User: What surface does this minibinder cover on the nitrous oxide reductase accessory protein NosL from Natronomonas?

Target: MKRSRRVRSGRRPLLAAIASGASAAAAGCLGGTAEPTSDEAAGDAEEPTFPEHPVDEPRDPPAGRRCDGPCGMEPADYPDSNAQIAHAGGEGVFFDSVGCLVAYHHDPTFYDGPESDVENAWVRDFGTKELLDATAAFYVLDYDKERHEEVMAHNPKPFATREDAVAYVDSYDDLDEGDIVRFDAFGAEEAHRYRDYPLSDDRYPSTSRALPVKTLNRTFFDSTQLKR

Starting binder: MSLDEEIDEALRELRRIYRRLRRRYGPAEAYDRLYRKGLDWAMEYLNPEDYRRFRRRFMREVMGNIDEDDKREYFRRLGR

Backbone model:
Amino acid sequence: MKRSRRVRSGRRPLLAAIASGASAAAAGCLGGTAEPTSDEAAGDAEEPTFPEHPVDEPRDPPAGRRCDGPCGMEPADYPDSNAQIAHAGGEGVFFDSVGCLVAYHHDPTFYDGPESDVENAWVRDFGTKELLDATAAFYVLDYDKERHEEVMAHNPKPFATREDAVAYVDSYDDLDEGDIVRFDAFGAEEAHRYRDYPLSDDRYPSTSRALPVKTLNRTFFDSTQLKR
Amino acid sequence: MSLDEEIDEALRELRRIYRRLRRRYGPAEAYDRLYRKGLDWAMEYLNPEDYRRFRRRFMREVMGNIDEDDKREYFRRLGR
């Protein structure tokens, strides 16, 4: 059963002010006798596809879809913690937990996200489980992996109000108000700490080399010592 | 061989590797090792665009297809 029926409007006044570009030409496609016979081959199964998203409001995560960020979880299975981003092109991406969203949001291209810009994001309040506009929320930078049993074990804690975030940090000796941040504070360091986003710019070669599949097994079993 | 064919081969091998890791280390540690070392291995050889293609397929076709009970065991152990 869905926890909340009230969907918080994620629409921002600035987005609604761009109505001039949406003129729908009502008529004009008459005389076209070109039959739209779609002979689309299924040869593009490798290209990413993304569910439609209303952009200005959150939606339910689609069943069966894997997390679009760094993990392999299915967001629809985590109604108490899932998160989502809408891209300006009308594409949705979905996460099992806010830590995955933080990593994705830092570098959507790294996670093979849509080409259009991130437009809106929603996370769940840690206490109430209600979806929040991510930019309106307050986050506790909590790095304790054992304090709560939660998906991925390692997440910042979102709250609808600063008061709730303060109550959270006041409950623990190792946290204080200095650990409360807003969405714009999340960057590469937080993406790294929560989801192992790489911090080195020179990890990738400039030109791809052949994948040494024949020796791949040794990467996992032949290392008897520290392997970087 | 094309990049897509090399990726196909790598993903088949990574599925076999998971089963071996699982037997040796159990499902939670196997998941973690496959995830970390699989991505690090690809990143060593692929430019950013080709790495993204590998990662997408790896997460959807290998990590995502791991049994749900095994993934749940990973979560249970990761918090320790």

Reply: It covers a hydrophobic stretch from L211 to F221, the loop leading into it, and patches near F110 and M73. Every structure and binding outcome here is computed, not measured. Names like L211 denote target residues, while binder residues go by position. Each variant is built on the reference, the best design so far, and compared with it.

User: What about R to H at position 36, Y to F at 51 and F to Y at 75?

Reply: Originally, 36 forms a salt bridge with D196, 51 touches F110 and Y204, and 75 touches M73, V151 and M152. Predicted binding is about the same, so the reference stays. Histidine hydrogen-bonds to D196 and the rings keep all their partners but V151, suggesting conservative swaps.

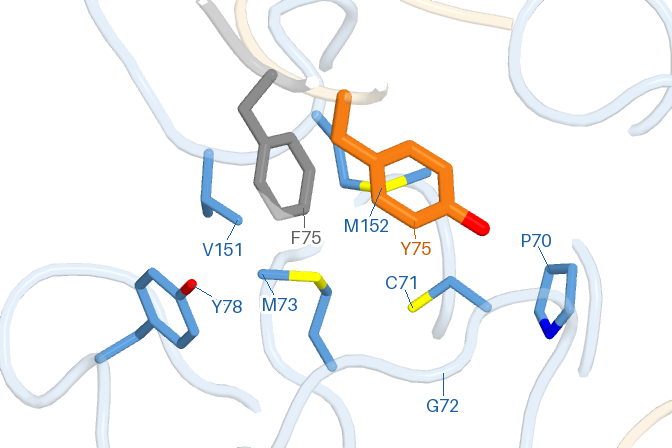
F to Y at position 75 near M73 and M152, with the old side chain gray, the new orange and target residues blue. Each close-up shows one of several predicted models, with close polar atoms joined by dashes; the text goes by what most predictions agree on, which may be fewer bonds.

User: And I to V at position 17, W to Y at 41 and G to R at 64?

Reply: Isoleucine meets L216, N217, F220 and F221, tryptophan covers L211 through V213 and L216, and glycine's backbone hydrogen-bonds to R66. This variant is predicted to bind far worse. It cannot be placed reliably, so no contacts explain why.

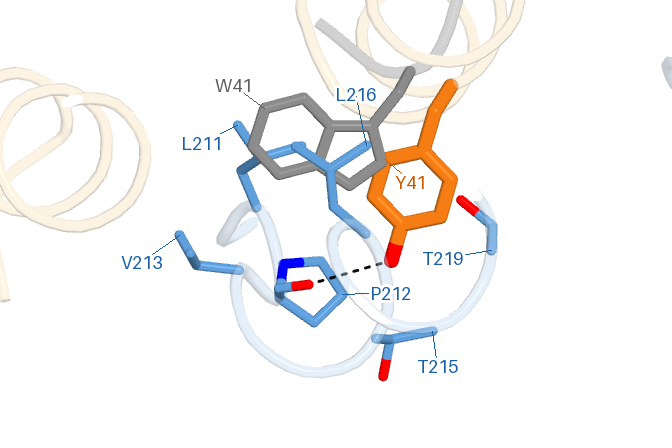
W to Y at position 41, near L211, V213 and L216.

User: K to M at position 37 and P to Y at 48?

Reply: Lysine rests against F220, proline against Y204. The pair is predicted to bind better and becomes the reference. In a shifted pose, methionine adds T219 and tyrosine adds D201. An uncharged chain may suit F220, and a larger ring may cover more loop, but neither effect is isolated.

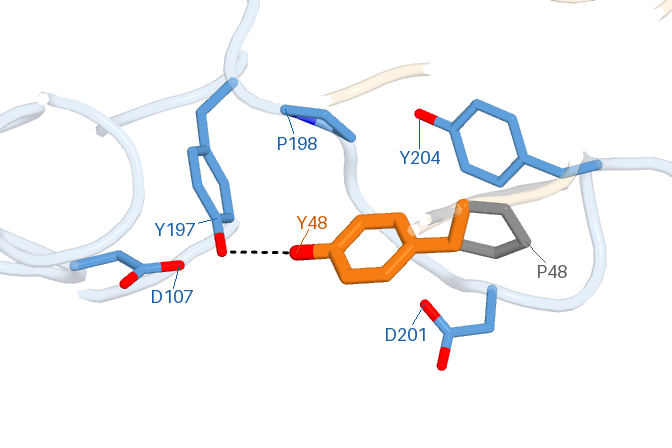
P to Y at position 48 near D201 and Y204, with the old binder overlaid on the new pose.

User: How about W to Y at position 41, G to P at 64 and R to E at 72?

Reply: Tryptophan covers the patch around V213, glycine grazes R66, and arginine pairs with D77. Predicted binding is worse. Tyrosine hydrogen-bonds to the P212 backbone but leaves V213, and glutamate loses the D77 salt bridge. Either loss could matter.

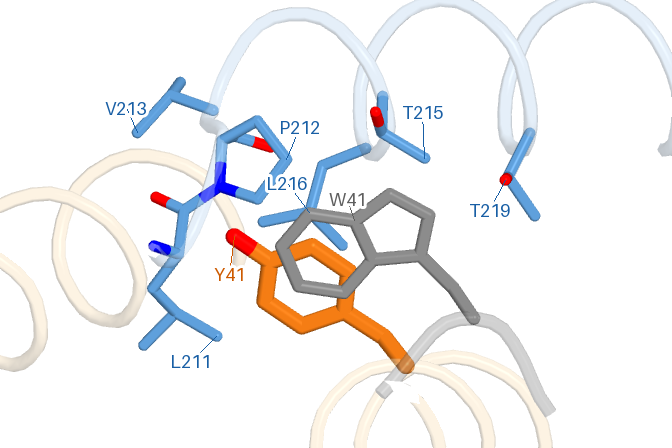
W to Y at position 41, beside P212 and V213.

User: E to I at position 6 and M to F at 59?

Reply: Glutamate touches A210 and L211, hydrogen-bonding to the latter's backbone, while methionine skims P70. The result is predicted to bind far worse. Phenylalanine settles against P70 and C71, but isoleucine keeps only L211 packing. Its inability to make that hydrogen bond may contribute.

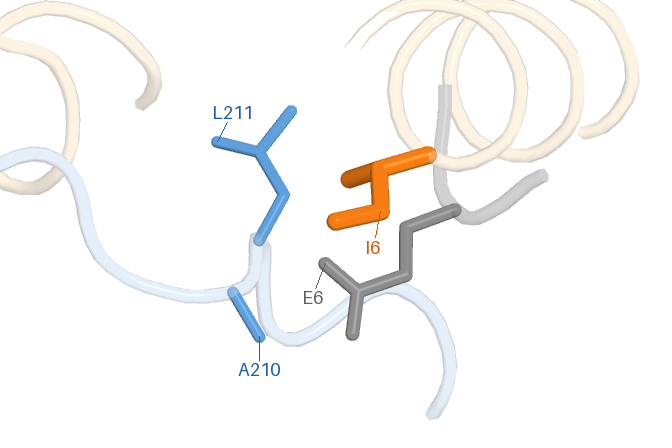
E to I at position 6, near A210 and L211.

User: What of W to Y at position 41 with M to Y at 43?

Reply: Tryptophan spans the V213 patch, and methionine lies against R203 and Y204. The prediction is far worse binding. Both tyrosines hydrogen-bond to target backbone, yet 41 loses V213, and positions 14 and 34 leave F220. The new bonds apparently cannot replace hydrophobic packing.

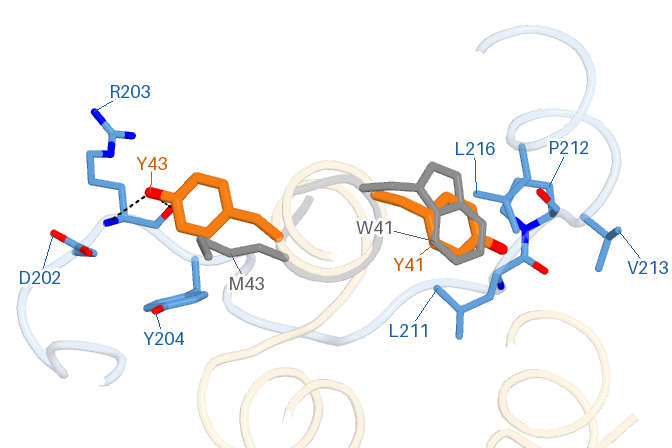
W to Y at position 41 and M to Y at 43, near R203, Y204 and P212.

User: L to R at position 14 and E to V at 68?

Reply: Leucine contacts L216 and F220, and glutamate sits near the similarly charged E74. This one is predicted to bind far worse. Valine removes that repulsion and brushes M73, but positions 14 and 17 lose L216. Charge probably fits this hydrophobic patch poorly.

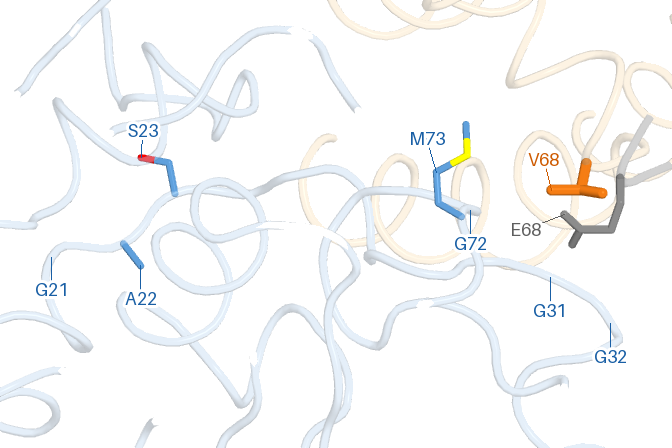
E to V at position 68, near G72 and M73.

User: And L to F at position 46 with R to M at 60?

Reply: Leucine nestles against L211, while arginine just reaches R66. Far worse binding is predicted. Methionine meets R66 and phenylalanine keeps L211, but positions 3 and 6 lose their L211 packing, perhaps crowded out by the ring.

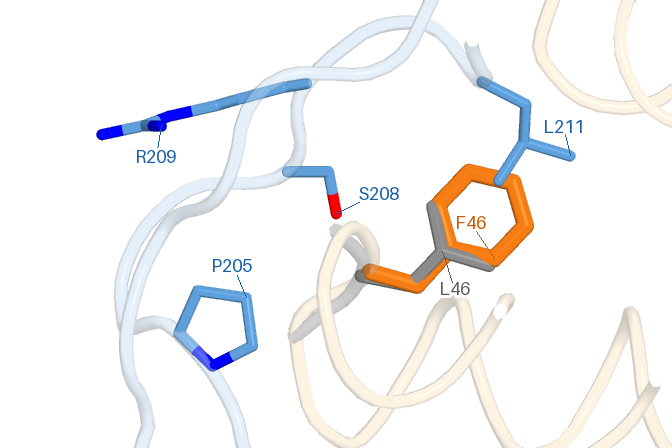
L to F at position 46 near R209 and L211, with the old binder overlaid on the new pose.

User: W to Y at position 41, G to P at 64 and D to Y at 67?

Reply: Tryptophan holds the V213 patch, glycine grazes R66, and aspartate has no lasting partner. The variant is predicted to bind worse. Proline meets R66 and position 67 reaches G72 and M73. Position 41 gains T215 and bonds to target backbone but again loses V213, a plausible cost.

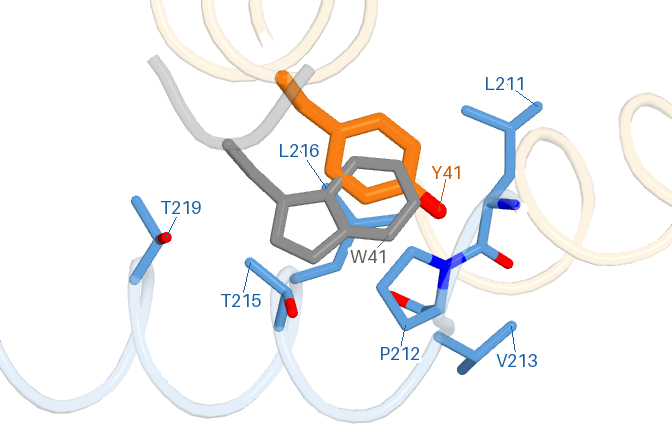
W to Y at position 41, near V213, T215 and L216.

User: What about E to Q at position 6 and R to M at 52?

Reply: Glutamate touches A210 and bonds to the L211 backbone, and arginine leans on F110. Predicted binding is better, and both mutations join the reference. Glutamine preserves glutamate's contacts, methionine adds Y197 and P198, and the pose shifts so that position 48 reaches P198 through S200, hydrogen-bonding to the P198 backbone. A closer fit along this loop may explain the gain.

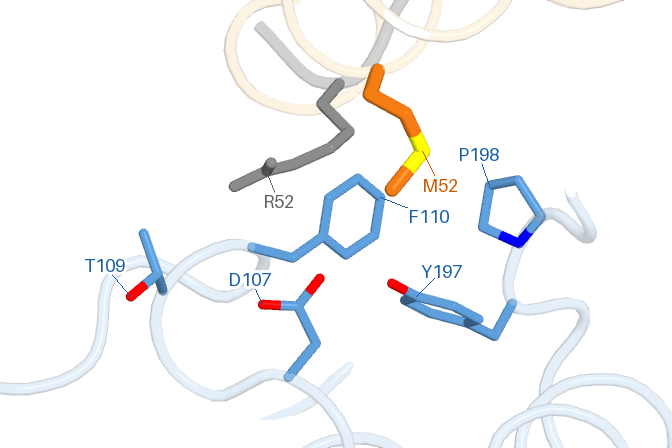
R to M at position 52, near F110, Y197 and P198.

User: W to Y at position 41 and Y to R at 48?

Reply: Tryptophan covers the V213 patch, while tyrosine lies along P198 through S200 and Y204. The combination is predicted to bind far worse. Arginine pairs with D201 and bonds to Y197, but 48 and 52 lose P198, and 41 loses V213. Lost packing likely outweighs the salt bridge.

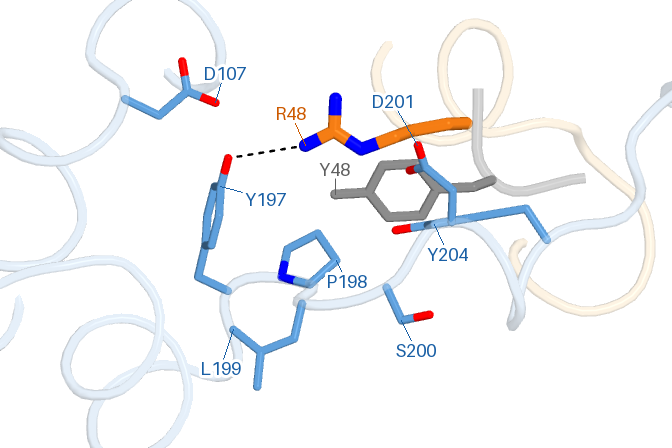
Y to R at position 48, near P198, D201 and Y204.

User: D to S at position 50 and R to K at 60?

Reply: Aspartate hydrogen-bonds to S208, and arginine now pairs with D112. Predicted binding hardly changes, and neither mutation is kept. Serine and lysine reproduce those interactions, which probably explains the tie.

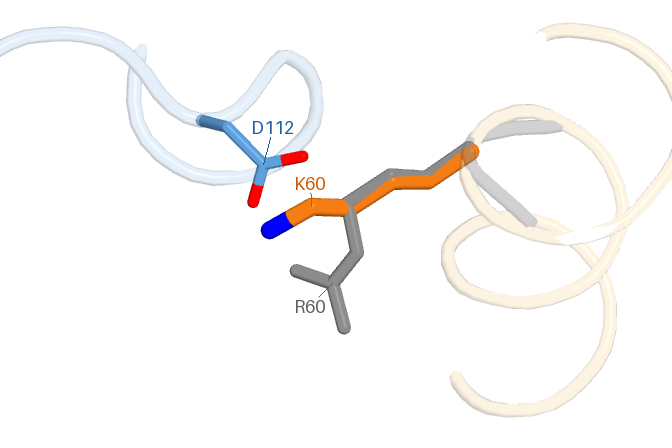
R to K at position 60, beside D112.

User: How about R to N at position 15 and E to V at 44?

Reply: Arginine has no stable target contact, and glutamate's backbone bonds to R209. The variant is predicted to bind about as well, leaving the reference unchanged. Asparagine also lacks a partner, and valine only brushes P205 and R209, so that bond seems dispensable.

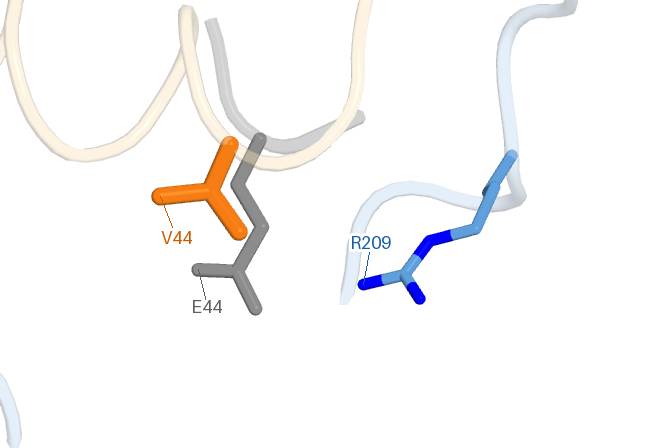
E to V at position 44, beside R209.

User: Y to S at position 45 and E to S at 68?

Reply: Tyrosine touches R209, L211 and P212 and bonds to R209 backbone to backbone, while glutamate neighbors E74. The prediction is roughly level, so the reference stands. Position 45 keeps only the backbone bond, and 68 skims E74. The ring may be unnecessary, or relieved repulsion may offset its loss.

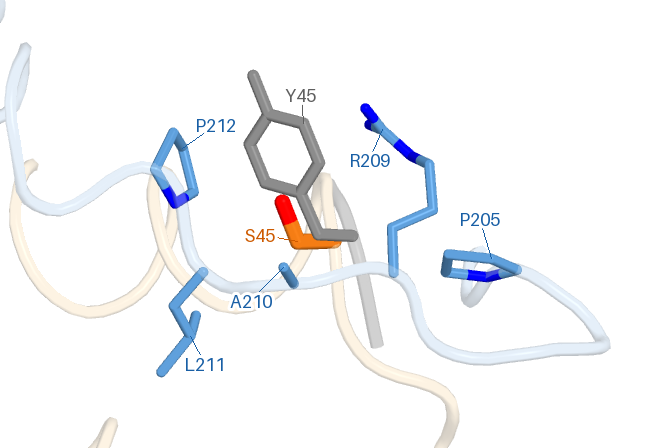
Y to S at position 45, near R209, L211 and P212.

User: And L to G at position 46 with Y to D at 48?

Reply: Leucine contacts L211, and tyrosine follows the P198 loop. This design is predicted to bind far worse. Glycine merely grazes T207 through A210, aspartate keeps only Y204, and position 6 leaves L211. The smaller residues probably leave both patches underfilled.

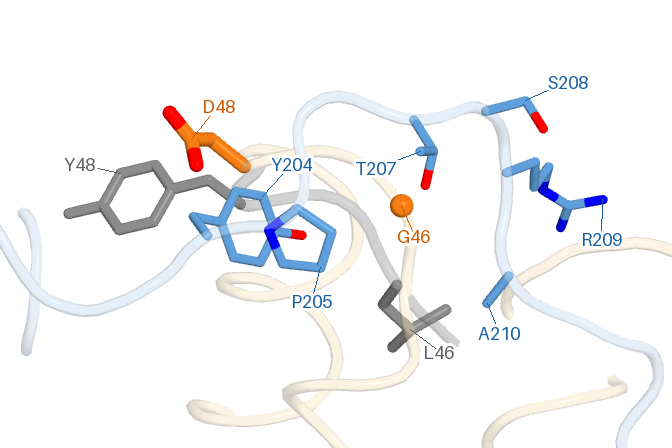
L to G at position 46 and Y to D at 48 near Y204 and S208, with the old binder overlaid on the new pose.

User: E to N at position 13, R to A at 15 and L to F at 46?

Reply: Glutamate touches L216, arginine has no regular partner, and leucine meets L211. Predicted binding is far worse. Asparagine scarcely reaches V213 and L216, and alanine stays unengaged. Phenylalanine keeps L211 while position 6 again loses packing there, consistent with crowding.

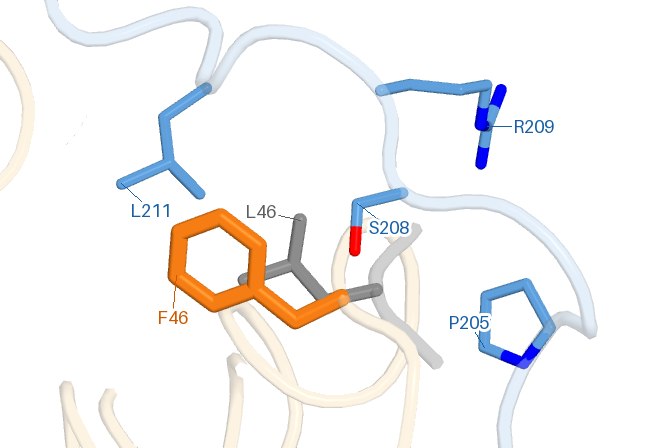
L to F at position 46, near S208 and L211.

User: What of E to W at position 9, D to E at 69 and K to R at 71?

Reply: Glutamate touches V213, aspartate has no settled contact, and lysine lies near the positive R66. The variant is predicted to bind better and becomes the reference. Tryptophan spans V213 and K214, arginine rests against R66 despite their like charges, and 69 remains unengaged. Either added contact could be responsible.

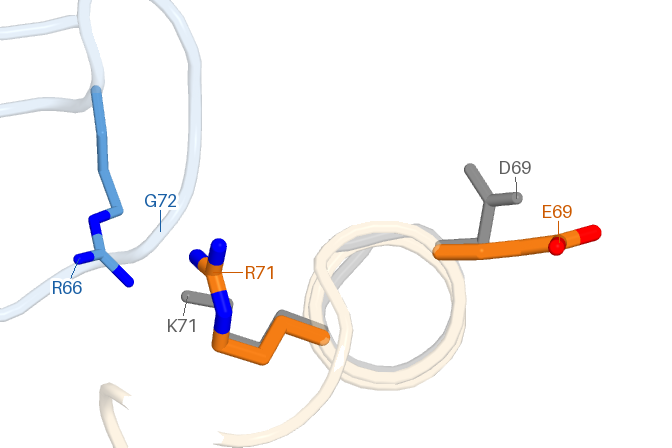
K to R at position 71 and D to E at 69, with R66 and G72.

User: Y to R at position 48, Y to F at 51 and N to D at 65?

Reply: Both tyrosines touch P198 and Y204, with 48 also reaching L199 and S200, while asparagine lacks a consistent partner. Far worse binding is predicted. Arginine pairs with D107 and D201, and aspartate brushes R66. Positions 48 and 51 trade P198 for F110, again suggesting that the P198 loop matters.

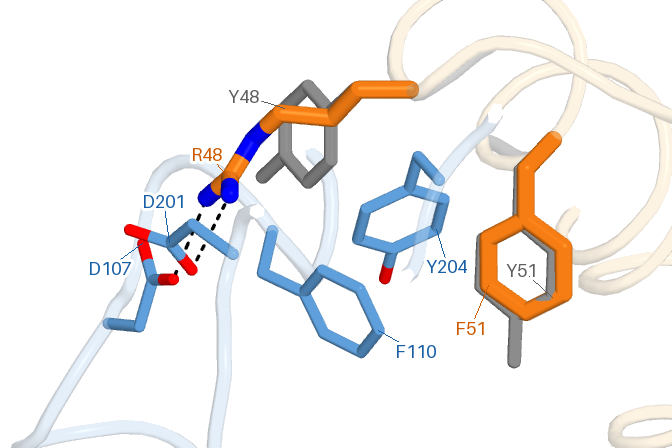
Y to R at position 48 and Y to F at 51 near D107, F110, D201 and Y204, with the old binder overlaid on the new pose.

User: Which design comes out best overall?

Reply: It carries E to Q at position 6, E to W at 9, K to M at 37, P to Y at 48, R to M at 52, D to E at 69 and K to R at 71. It is predicted to bind far better than the start, with a confidently modelled interface.

Final binder: MSLDEQIDWALRELRRIYRRLRRRYGPAEAYDRLYRMGLDWAMEYLNYEDYMRFRRRFMREVMGNIDEEDRREYFRRLGR

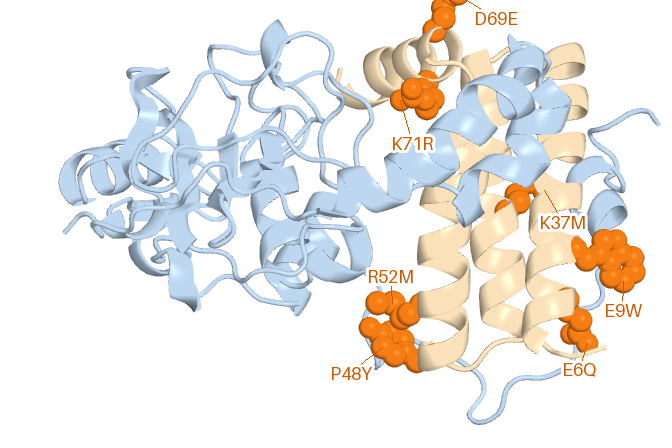
The final complex, with the target pale blue, the binder pale orange and mutated side chains as orange spheres.

User: What does this target want from a binder?

Reply: Because the mutations come in groups, individual roles are inferred. The predictions favor hydrophobic cover from L211 to F221: tryptophan at 41, leucine at 46, nonpolar chains at 14, 17, 21, 34 and 37, and possibly tryptophan at 9. They also favor tyrosine at 48 and methionine at 52 against the P198 loop, and a side chain at 6, such as glutamine, that hydrogen-bonds to the L211 backbone. Positions 50 and 60 tolerate swaps that preserve their polar interactions.

They disfavor designs with tyrosine at 41, phenylalanine or glycine at 46, isoleucine at 6, or charge at 14 or 48, even when new hydrogen bonds or salt bridges appear.